# Reading a binding site on a YceI-like protein, one edit at a time

The most distinctive feature of this site is a phenylalanine in a target loop, with a proline just before it and a leucine and a valine just after. It is a greasy stretch with charged residues close on both sides, so a binder has to satisfy oil and charge within a few residues of each other.

The target is a lipid/polyisoprenoid-binding YceI-like domain-containing protein from Flavobacteriales, and the sequence shown may be one domain of it. The binder is a 72-residue minibinder with three helices. All structures here are computed models, and whether each edit helped or hurt binding was likewise predicted by computation, never tested by measurement.

Target sequence: MKKILLLLLFFLQIPLVAQEKKTVTNGIITFEASVPFYEAVEAKNNQVVSVLNTKNGNITFVAMIKDFRFERSLMQDHFNANYMESDKYPKASFKGQIEKFSIDKLNSTPTEYYIKGKINMHGVTRAIRVLANVSKTATNPIIIHSFFTLNTNDFKIEIPFLVRNKISENVNVKLHTEFQ

Starting binder: MSEEEKEFVKELEKELEKFRKRYEKRKGKKFNNEEELLFEFLNYLFSLIIEYGPPSPKEIKIFFLLVDYLLR

Predicted complex (target, then binder):
């Protein structure tokens, strides 16, 4: 009886262990590069891997290019085979830091932070600094939401000449992650 | 040949070479001959013309100029 009680107390304590690094595998990136009056050019990836270090605000994102889903299958094939070359460049990745991050300053009201770091995509590394809204609920997910623009030329992503007027070079990106 | 047509041919040749390199790397093998390459490239170009919106008469004309040039 006494040893069983000790085992039960041990299992009850496991949920109380705080983690300084938080990982998600269900982060969401959507993007759109639509041009008015043409077919929508947009995709969603809901398998983005992200790690946040709550001690210092270091953050990473990794998105497999083949995990982006388009409504139209031919557009998805073009994206992978001809635009992103996903067999050669399988990932988009980011390593950086949430500037002035302090978990103690977070509350349920989204607060603006800058996230600064380097993105690697299509074999090109670029420094970026984007605005994000960060909040934390009383029940403990840290929510990060960001909207920003990337330019295809900055990553040597060429739009074929036959569709240059149908696909925007300025790509609007939405990022959403919930760290439990 | 007009200057517009010369520039179109130049862009087409660039697109063909990029297509070949990407396709062969993705498939892990070389095209057996130029006819196989051109067939796959034309399928790719046609898919671009129709996928992002209905083709205009100008785009249809450009496609047939490309077919004529490539199959010379």
């Amino acid at each position: 009886m006494k040893k069983i009680l000790l085992l039960l107390l041990f299992f009850l304590q496991i949920p109380l262990v705080a983690q300084e690094k938080k990982t998600v595998t269900n982060g969401i990136i959507t993007f759109e590069a639509s041009v008015p009056f043409y077919e929508a050019v947009e995709a969603k990836n809901n398998q983005v891997v992200s790690v946040l270090n709550t001690k210092n605000g270091n953050i990473t994102f990794v998105a497999m290019i083949k995990d982006f889903r388009f409504e139209r299958s031919l557009m998805q094939d073009h994206f992978n085979a001809n635009y992103m070359e996903s067999d050669k460049y399988p990932k988009a990745s980011f390593k950086g830091q949430i500037e002035k991050f302090s978990i103690d300053k977070l509350n349920s009201t989204p607060t603006e932070y800058y996230i600064k770091g380097k993105i690697n995509m299509h074999g090109v590394t670029r420094a970026i600094r984007v605005l994000a809204n960060v909040s934390k609920t009383a029940t403990n997910p840290i929510i990060i939401h960001s909207f920003f623009t990337l330019n295809t030329n900055d990553f040597k992503i060429e739009i074929p000449f036959l569709v240059r007027n149908k696909i925007s070079e300025n790509v609007n990106v939405k990022l959403h992650t919930e760290f439990q | 040949m007009s200057e517009e047509e010369k520039e179109f041919v130049k862009e087409l040749e660039k697109e063909l070479e990029k297509f070949r390199k990407r396709y062969e790397k993705r498939k892990g093998k070389k095209f057996n001959n130029e006819e196989e390459l051109l067939f796959e490239f034309l399928n790719y170009l046609f898919s671009l013309i129709i996928e992002y919106g209905p083709p205009s008469p100008k785009e249809i004309k450009i496609f047939f100029l490309l077919v004529d040039y490539l199959l010379r």

That phenylalanine is the target's Phe161, flanked by Pro160, Leu162 and Val163, with Glu158, Arg164 and Lys166 nearby. Elsewhere the site offers acidic Glu85 and Asp87, and a helical patch including Leu74, Met75 and His78. In the starting model, binder helix 1 runs past Phe161 and the acidic residues, helix 2 covers the helical patch and Leu162, and Tyr52 sits in the loop after helix 2. Each candidate below is compared with the reference, meaning the best design so far.

## Helix 1 beside the acidic residues

The first candidate carried two edits, Arg22 to Ser on helix 1 and Ser47 to Val on helix 2. It scored below the starting design, which stayed the reference. In the reference, binder Arg22 formed a salt bridge with target Glu85 and hydrogen-bonded to the backbone of Asn82, while Ser47 hydrogen-bonded to His78. The new complex was not modelled with enough confidence to read its contacts. Serine is too short and uncharged to replace arginine's salt bridge, which may be part of the loss, but the two edits cannot be separated.

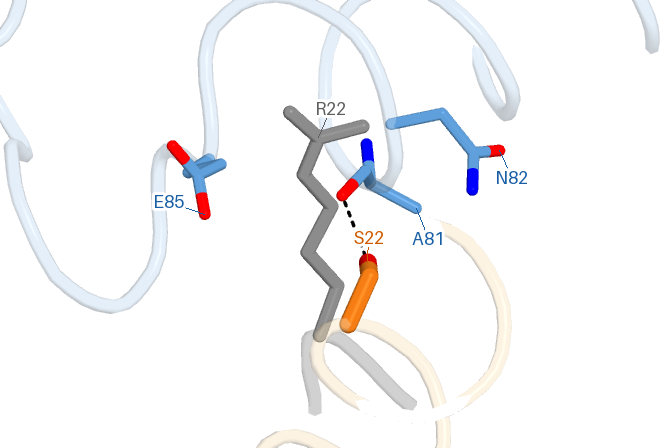
Close-up of Arg22 to Ser, with the old side chain in gray, the new one in orange, and target residues Ala81, Asn82 and Glu85 in blue. Throughout, dashed lines are the polar contacts of just the one model drawn; the description keeps to bonds found in a majority of the models.

The next candidate had a single edit, Lys25 to Arg, also on helix 1. It is predicted to boost binding by a large margin, and it became the new reference. Lys25 had only rested against target Lys88. Arg25 still touched Lys88, despite the like charges, but added salt bridges with Glu85 and Asp87. Positive charge was there before and after, so the likely benefit is arginine's longer, broader charged group engaging both acids.

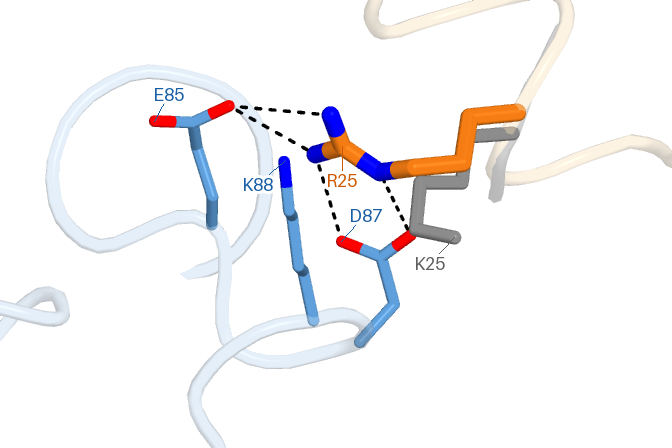
Close-up of Lys25 to Arg beside target residues Glu85, Asp87 and Lys88.

## Helix 2 over Leu74 and Met75

Two helix 2 edits came next, Leu38 to Tyr and Glu51 to Val. Predicted binding was stronger, and both were carried into the reference. Position 38 had no steady target contact with either residue. Glu51 had touched target Leu74, Met75 and His78, with a hydrogen bond to His78. Val51 kept the three contacts, gave up that hydrogen bond, and gained one from its own backbone to Arg72. A nonpolar side chain plausibly suits Leu74 and Met75 better than a charged one, though the pair was only tested together.

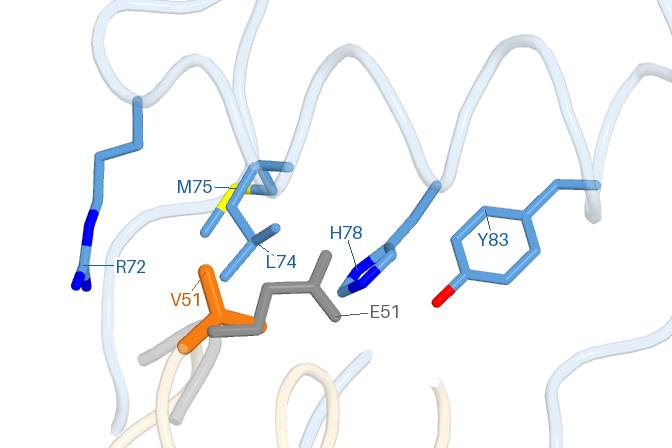
Close-up of Glu51 to Val, with target residues Arg72, Leu74, Met75, His78 and Tyr83.

## Helix 1 near Asp87

Back on helix 1, a candidate combined Leu12 to Ile with Arg25 to Tyr. It scored level with the reference, which was kept. Position 12 had no steady contact before and only a marginal one with target Phe161 after. Tyr25 lost the salt bridges with Glu85 and Asp87 yet still lay against Asp87 and Lys88. Perhaps the contact surface of the aromatic ring made up for the missing charge.

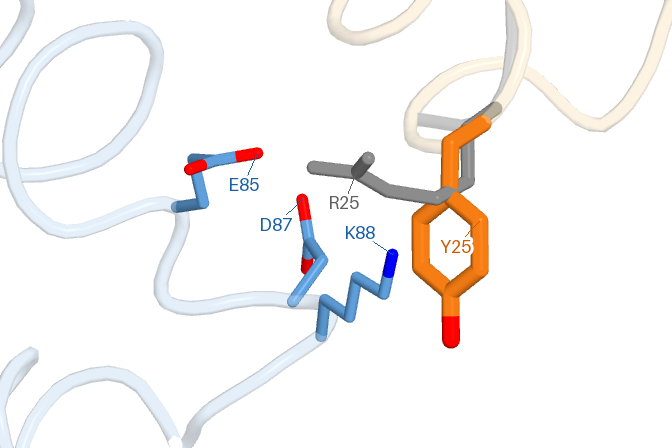
Close-up of Arg25 to Tyr, with target residues Glu85, Asp87 and Lys88.

One turn of attention further along came Arg26 to Gln, a single edit. Its predicted effect was close to nil, and the reference did not change. Arg26 had rested against target Ala81 and Asp87. Gln26 kept both contacts and added hydrogen bonds to Asp87 and to the backbone of Ala81. Meanwhile the neighboring binder residue Arg22 lost its salt bridges with Glu85 and Glu158. These gains and losses may have offset each other.

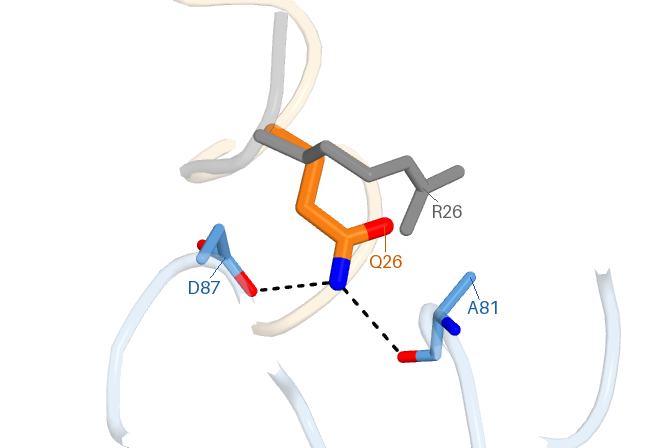
Close-up of Arg26 to Gln beside target residues Ala81 and Asp87.

## The Tyr52 loop and Lys166

The following candidate paired Tyr52 to Ile, in the loop after helix 2, with Glu59 to Gln on helix 3. Predicted binding was far weaker, and the edits were dropped. Tyr52 had been the busiest residue in the interface: it shared a backbone-to-backbone hydrogen bond with target Glu39, another hydrogen bond with Tyr83, and contacts with Val41, Met75, Val163, Lys166 and Ile167. Ile52 kept only the last three. Gln59 replaced a salt bridge to Lys166 with hydrogen bonds to Lys166 and the backbone of Leu162. Isoleucine has no hydroxyl or aromatic ring, a plausible source of trouble, but the pairing leaves the blame unassigned.

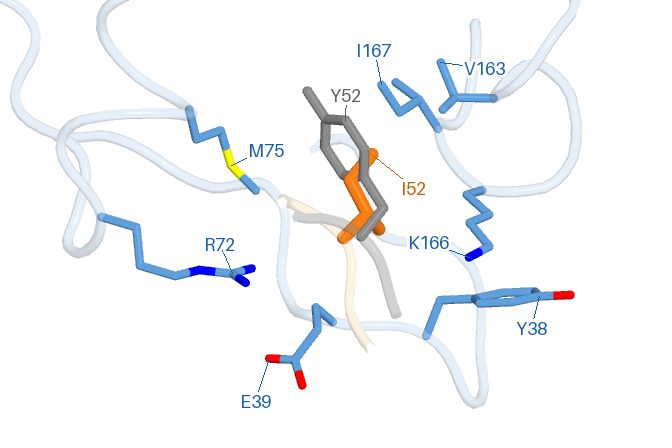
Close-up of Tyr52 to Ile, with target residues Tyr38, Glu39, Arg72, Met75, Val163, Lys166 and Ile167.

Position 59 returned in the next candidate as Glu59 to Ile, alongside Leu12 to Ala. The two edits left predicted binding about where it was, so the reference stood. Ala12, like Leu12, made no steady contact. Ile59 gave up the salt bridge with target Lys166 and moved onto Phe161 instead. One nonpolar contact may have stood in for one charged contact.

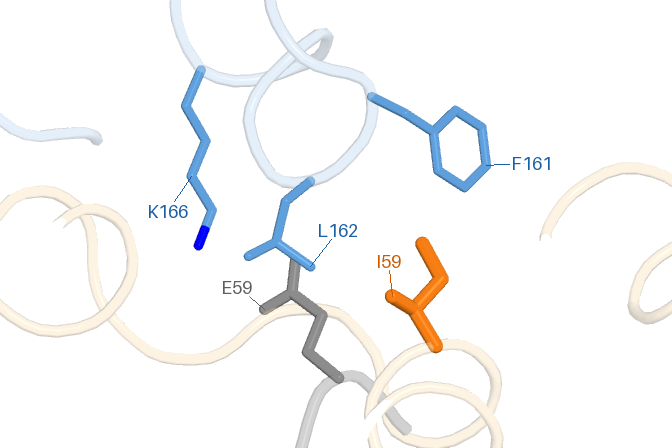
Close-up of Glu59 to Ile, with target residues Phe161, Leu162 and Lys166.

Then Tyr52 was edited alone, to Ser. This is predicted to diminish binding, and the reference kept its tyrosine. Ser52 retained contact with target Lys166 and hydrogen-bonded to it, but everything Tyr52 had made with Glu39, Val41, Met75, Tyr83, Val163 and Ile167 disappeared. Serine is probably just too small to cover that ground. With no partner edit, this loss can be traced to position 52.

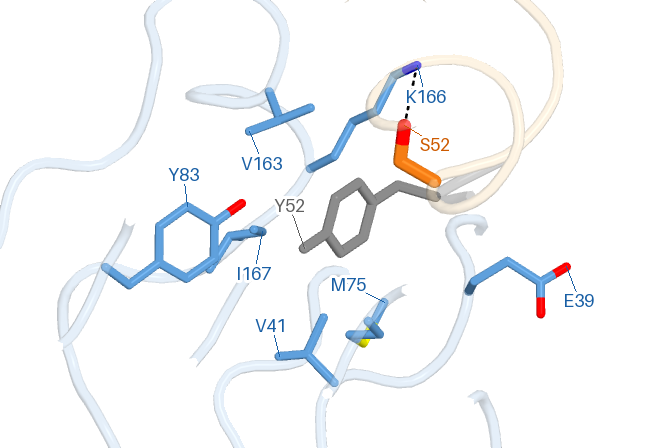
Close-up of Tyr52 to Ser, with target residues Glu39, Val41, Met75, Tyr83, Val163, Lys166 and Ile167.

## Helix 2 at Leu162

On helix 2, a candidate joined Ile49 to Lys with Val51 to Met. It scored far below the reference, and neither edit was kept. Ile49 had made marginal contact with target Leu162 and Lys166. Lys49 lay against Leu162 but put a positive charge close to the positive Lys166, a likely penalty. Met51 still touched Leu74, Met75 and His78 but lost the backbone hydrogen bond to Arg72. The share owed to each edit is unknown.

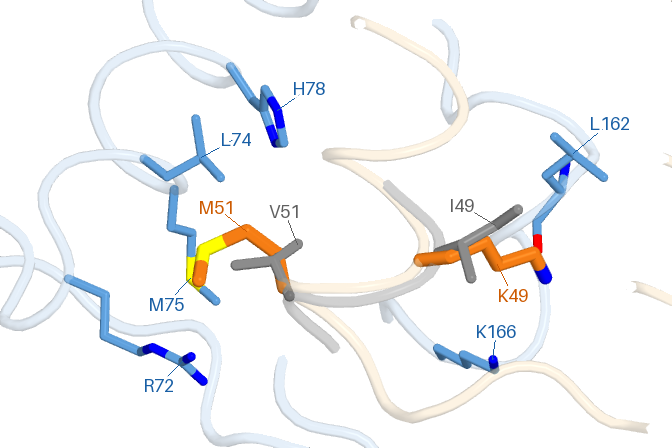
Close-up of Val51 to Met and Ile49 to Lys, with target residues Arg72, Leu74, Met75, His78, Leu162 and Lys166.

Another pair followed, Glu11 to Asn on helix 1 and Leu45 to Tyr on helix 2. Predicted binding was essentially unchanged, and the reference carried on. Glu11 had only grazed target Phe161 and Arg164, and Asn11 had no steady contact. Leu45 and Tyr45 both rested on Leu162, which suggests that either a branched or an aromatic side chain can serve there.

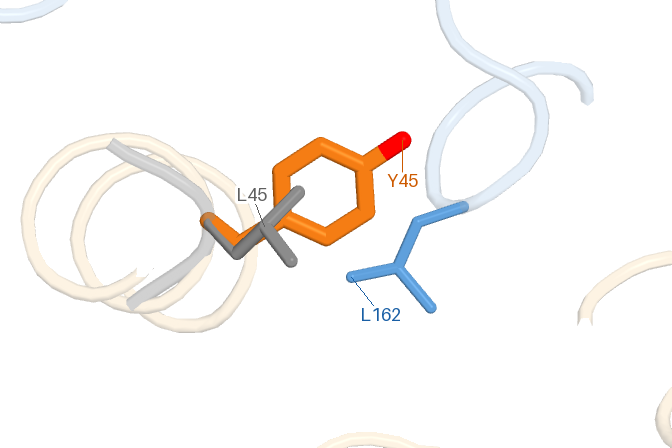
Close-up of Leu45 to Tyr beside target residue Leu162.

## Helix 1 from Phe161 to Asn82

Two further helix 1 edits arrived together, Phe8 to Asn and Glu15 to Asp. The predicted effect was positive, and both joined the reference. Asn8 stayed in contact with target Phe161, as Phe8 had been. Asp15 kept the hydrogen bond to the backbone of Phe161 but lost the side-chain contacts with Pro160 and Phe161. Nearby, Arg25 now touched Glu85, and Ile49 settled against Leu162. The contacts at the edited positions do not explain the gain.

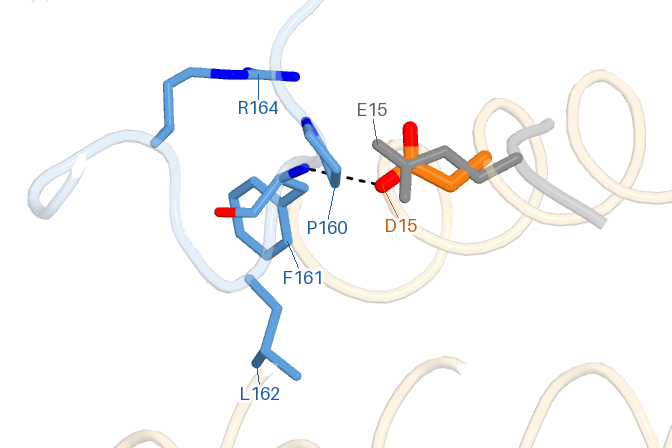
Close-up of Glu15 to Asp, with target residues Pro160, Phe161, Leu162 and Arg164.

The helix 1 pair Lys18 to Thr and Phe19 to Gln was next. It scored below the reference, which was retained. Lys18 had held a salt bridge with target Glu158, and Thr18 made only slight contact there. Gln19 gained hydrogen bonds to Asn82 and its backbone, where Phe19 had been marginal. Losing a positive charge opposite Glu158 may have outweighed the new polar contacts, but the edits were not separated.

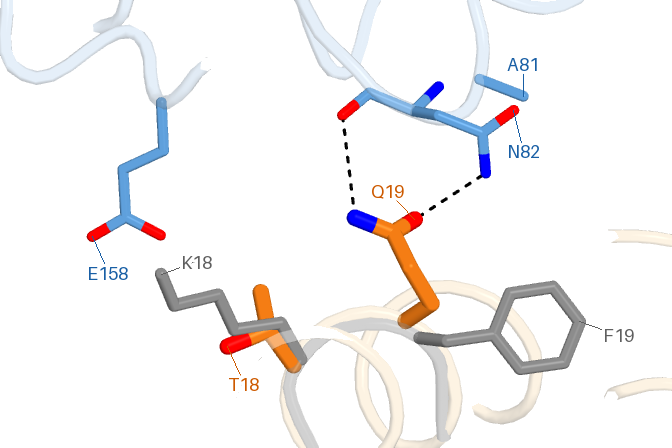
Close-up of Phe19 to Gln and Lys18 to Thr, with target residues Ala81, Asn82 and Glu158.

A candidate with Glu11 to Ile and Ile49 to Arg came after it. Predicted binding was much weaker, and the reference was unchanged. Both Glu11 and Ile11 contacted target Phe161, but only glutamate formed a salt bridge with Arg164. Arg49 kept the contact with Leu162 while bringing positive charge to a place where isoleucine had been neutral. Tyr52 also lost its contacts with Val41 and Tyr83. Either edit might be responsible.

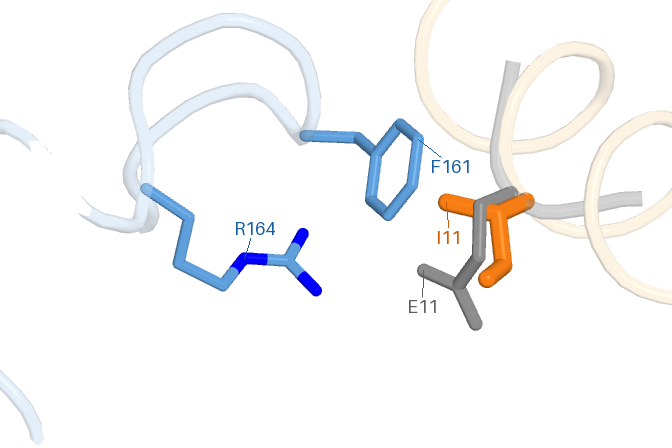
Close-up of Glu11 to Ile, with target residues Phe161 and Arg164.

Position 22 came up again, as Arg22 to His with Phe19 to Leu. This candidate is predicted to diminish binding severely, and it was set aside. Arg22 had made salt bridges with target Glu85 and Glu158 and a hydrogen bond to the backbone of Asn82. His22 instead touched Asn80, Ala81 and Asp87, with a hydrogen bond to Asp87. Leu19 remained marginal, as Phe19 was. Histidine is shorter and less reliably charged than arginine, which probably matters between two acids.

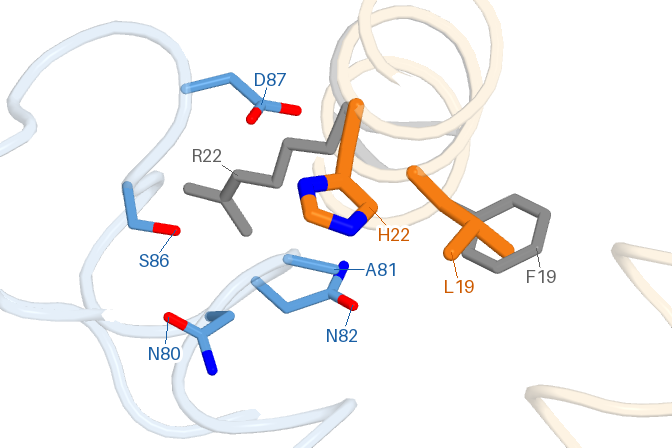
Close-up of Arg22 to His and Phe19 to Leu, with the old binder laid onto the new pose and target residues Asn80, Ala81, Asn82, Ser86 and Asp87.

## Small side chains around Phe161 and Leu162

A conservative pair followed, Leu12 to Val on helix 1 and Ile62 to Val on helix 3. It scored about the same as the reference, which stayed in place. Val12 met target Phe161 just as Leu12 did, and position 62 was marginal throughout. Swapping one small nonpolar side chain for another plausibly left the surface much as it was.

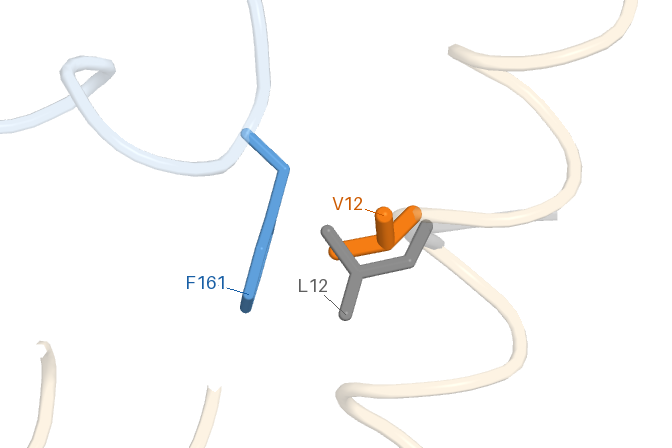
Close-up of Leu12 to Val beside target residue Phe161.

Leu12 to Ala then appeared with Ile49 to Leu. Predicted binding was stronger, and both edits entered the reference. Ala12 still touched target Phe161, and Leu49 still touched Leu162. Asp15 gained contact with Pro160, while Asn8 lost its contact with Phe161. With the direct contacts nearly identical, the source of the gain is unclear.

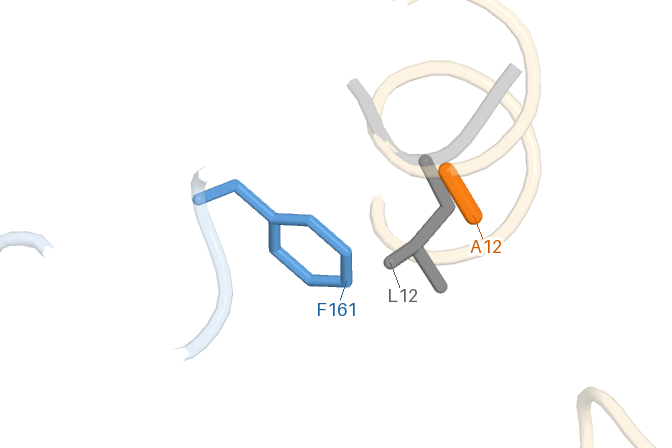
Close-up of Leu12 to Ala beside target residue Phe161.

## Glu158 and the Tyr52 loop

The last candidate combined Lys18 to Gln with Tyr52 to Ser. It scored far below the reference, which therefore remained the best design. Gln18 had no steady contact where Lys18 had bridged to target Glu158, and Ser52 kept only Lys166 from Tyr52's wide set of contacts. Arg22 also lost its salt bridges with Glu85 and Glu158. Less positive charge near the acids and a much smaller residue at 52 both fit the drop.

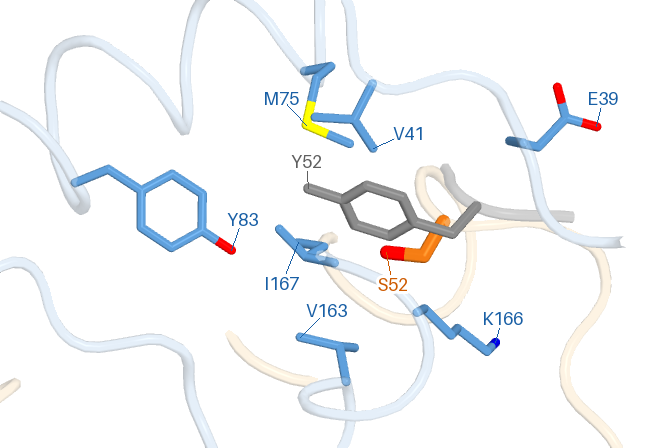
Close-up of Tyr52 to Ser, with target residues Glu39, Val41, Met75, Tyr83, Val163, Lys166 and Ile167.

The overall best design carries Phe8 to Asn, Leu12 to Ala, Glu15 to Asp, Lys25 to Arg, Leu38 to Tyr, Ile49 to Leu and Glu51 to Val. Its predicted binding is far stronger than that of the starting design.

Final binder: MSEEEKENVKEAEKDLEKFRKRYERRKGKKFNNEEELYFEFLNYLFSLLIVYGPPSPKEIKIFFLLVDYLLR

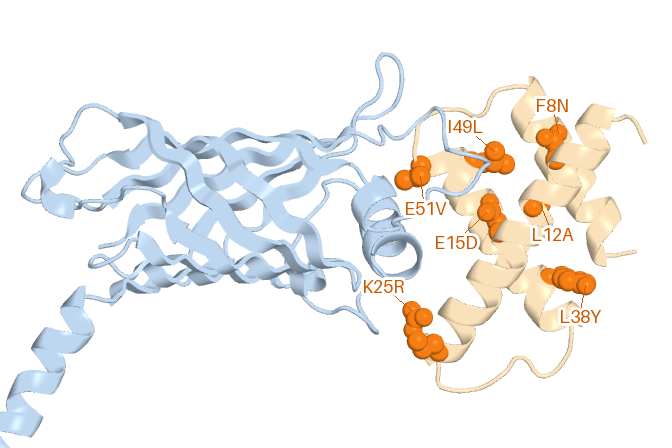
The whole final complex, with the target in pale blue, the binder in pale orange, and the side chains that differ from the start as orange spheres.

## What this target wants from a binder

The predictions favor, above all, a tyrosine at binder position 52. Serine alone weakened predicted binding, and the other two losses there, with isoleucine and again with serine, came in pairs. The site around target Glu39, Val41, Met75, Tyr83 and Val163 appears to want a large aromatic residue that can also hydrogen-bond.

Next is positive charge on helix 1, facing target Glu85, Asp87 and Glu158. Arginine at 25 was far better than lysine when tested alone, though tyrosine held level in a pair. Arginine at 22 and lysine at 18 look worth keeping, since both replacements at each position fell in losing candidates, always with another edit. Position 26 is more forgiving: glutamine matched arginine.

Along helix 2, the predictions favor nonpolar side chains. Position 49, near Leu162 and Lys166, did well with leucine and badly in the pairs that brought in lysine or arginine, so added positive charge is best avoided there. Valine at 51 suits Leu74 and Met75, although its gain was shared with another edit. Position 45 accepted leucine or tyrosine over Leu162.

Around Phe161, small nonpolar residues at 12 are well tolerated, and an acid at 15 keeps a hydrogen bond to the loop's backbone. Glutamate at 11 can pair with Arg164, but its importance is unsettled: asparagine was neutral and isoleucine fell in a much weaker pair. Glutamate at 59 can pair with Lys166, yet isoleucine did about as well in combination. The broad lesson is to match charge with opposite charge at the edges, keep the middle nonpolar, and leave the tyrosine in place.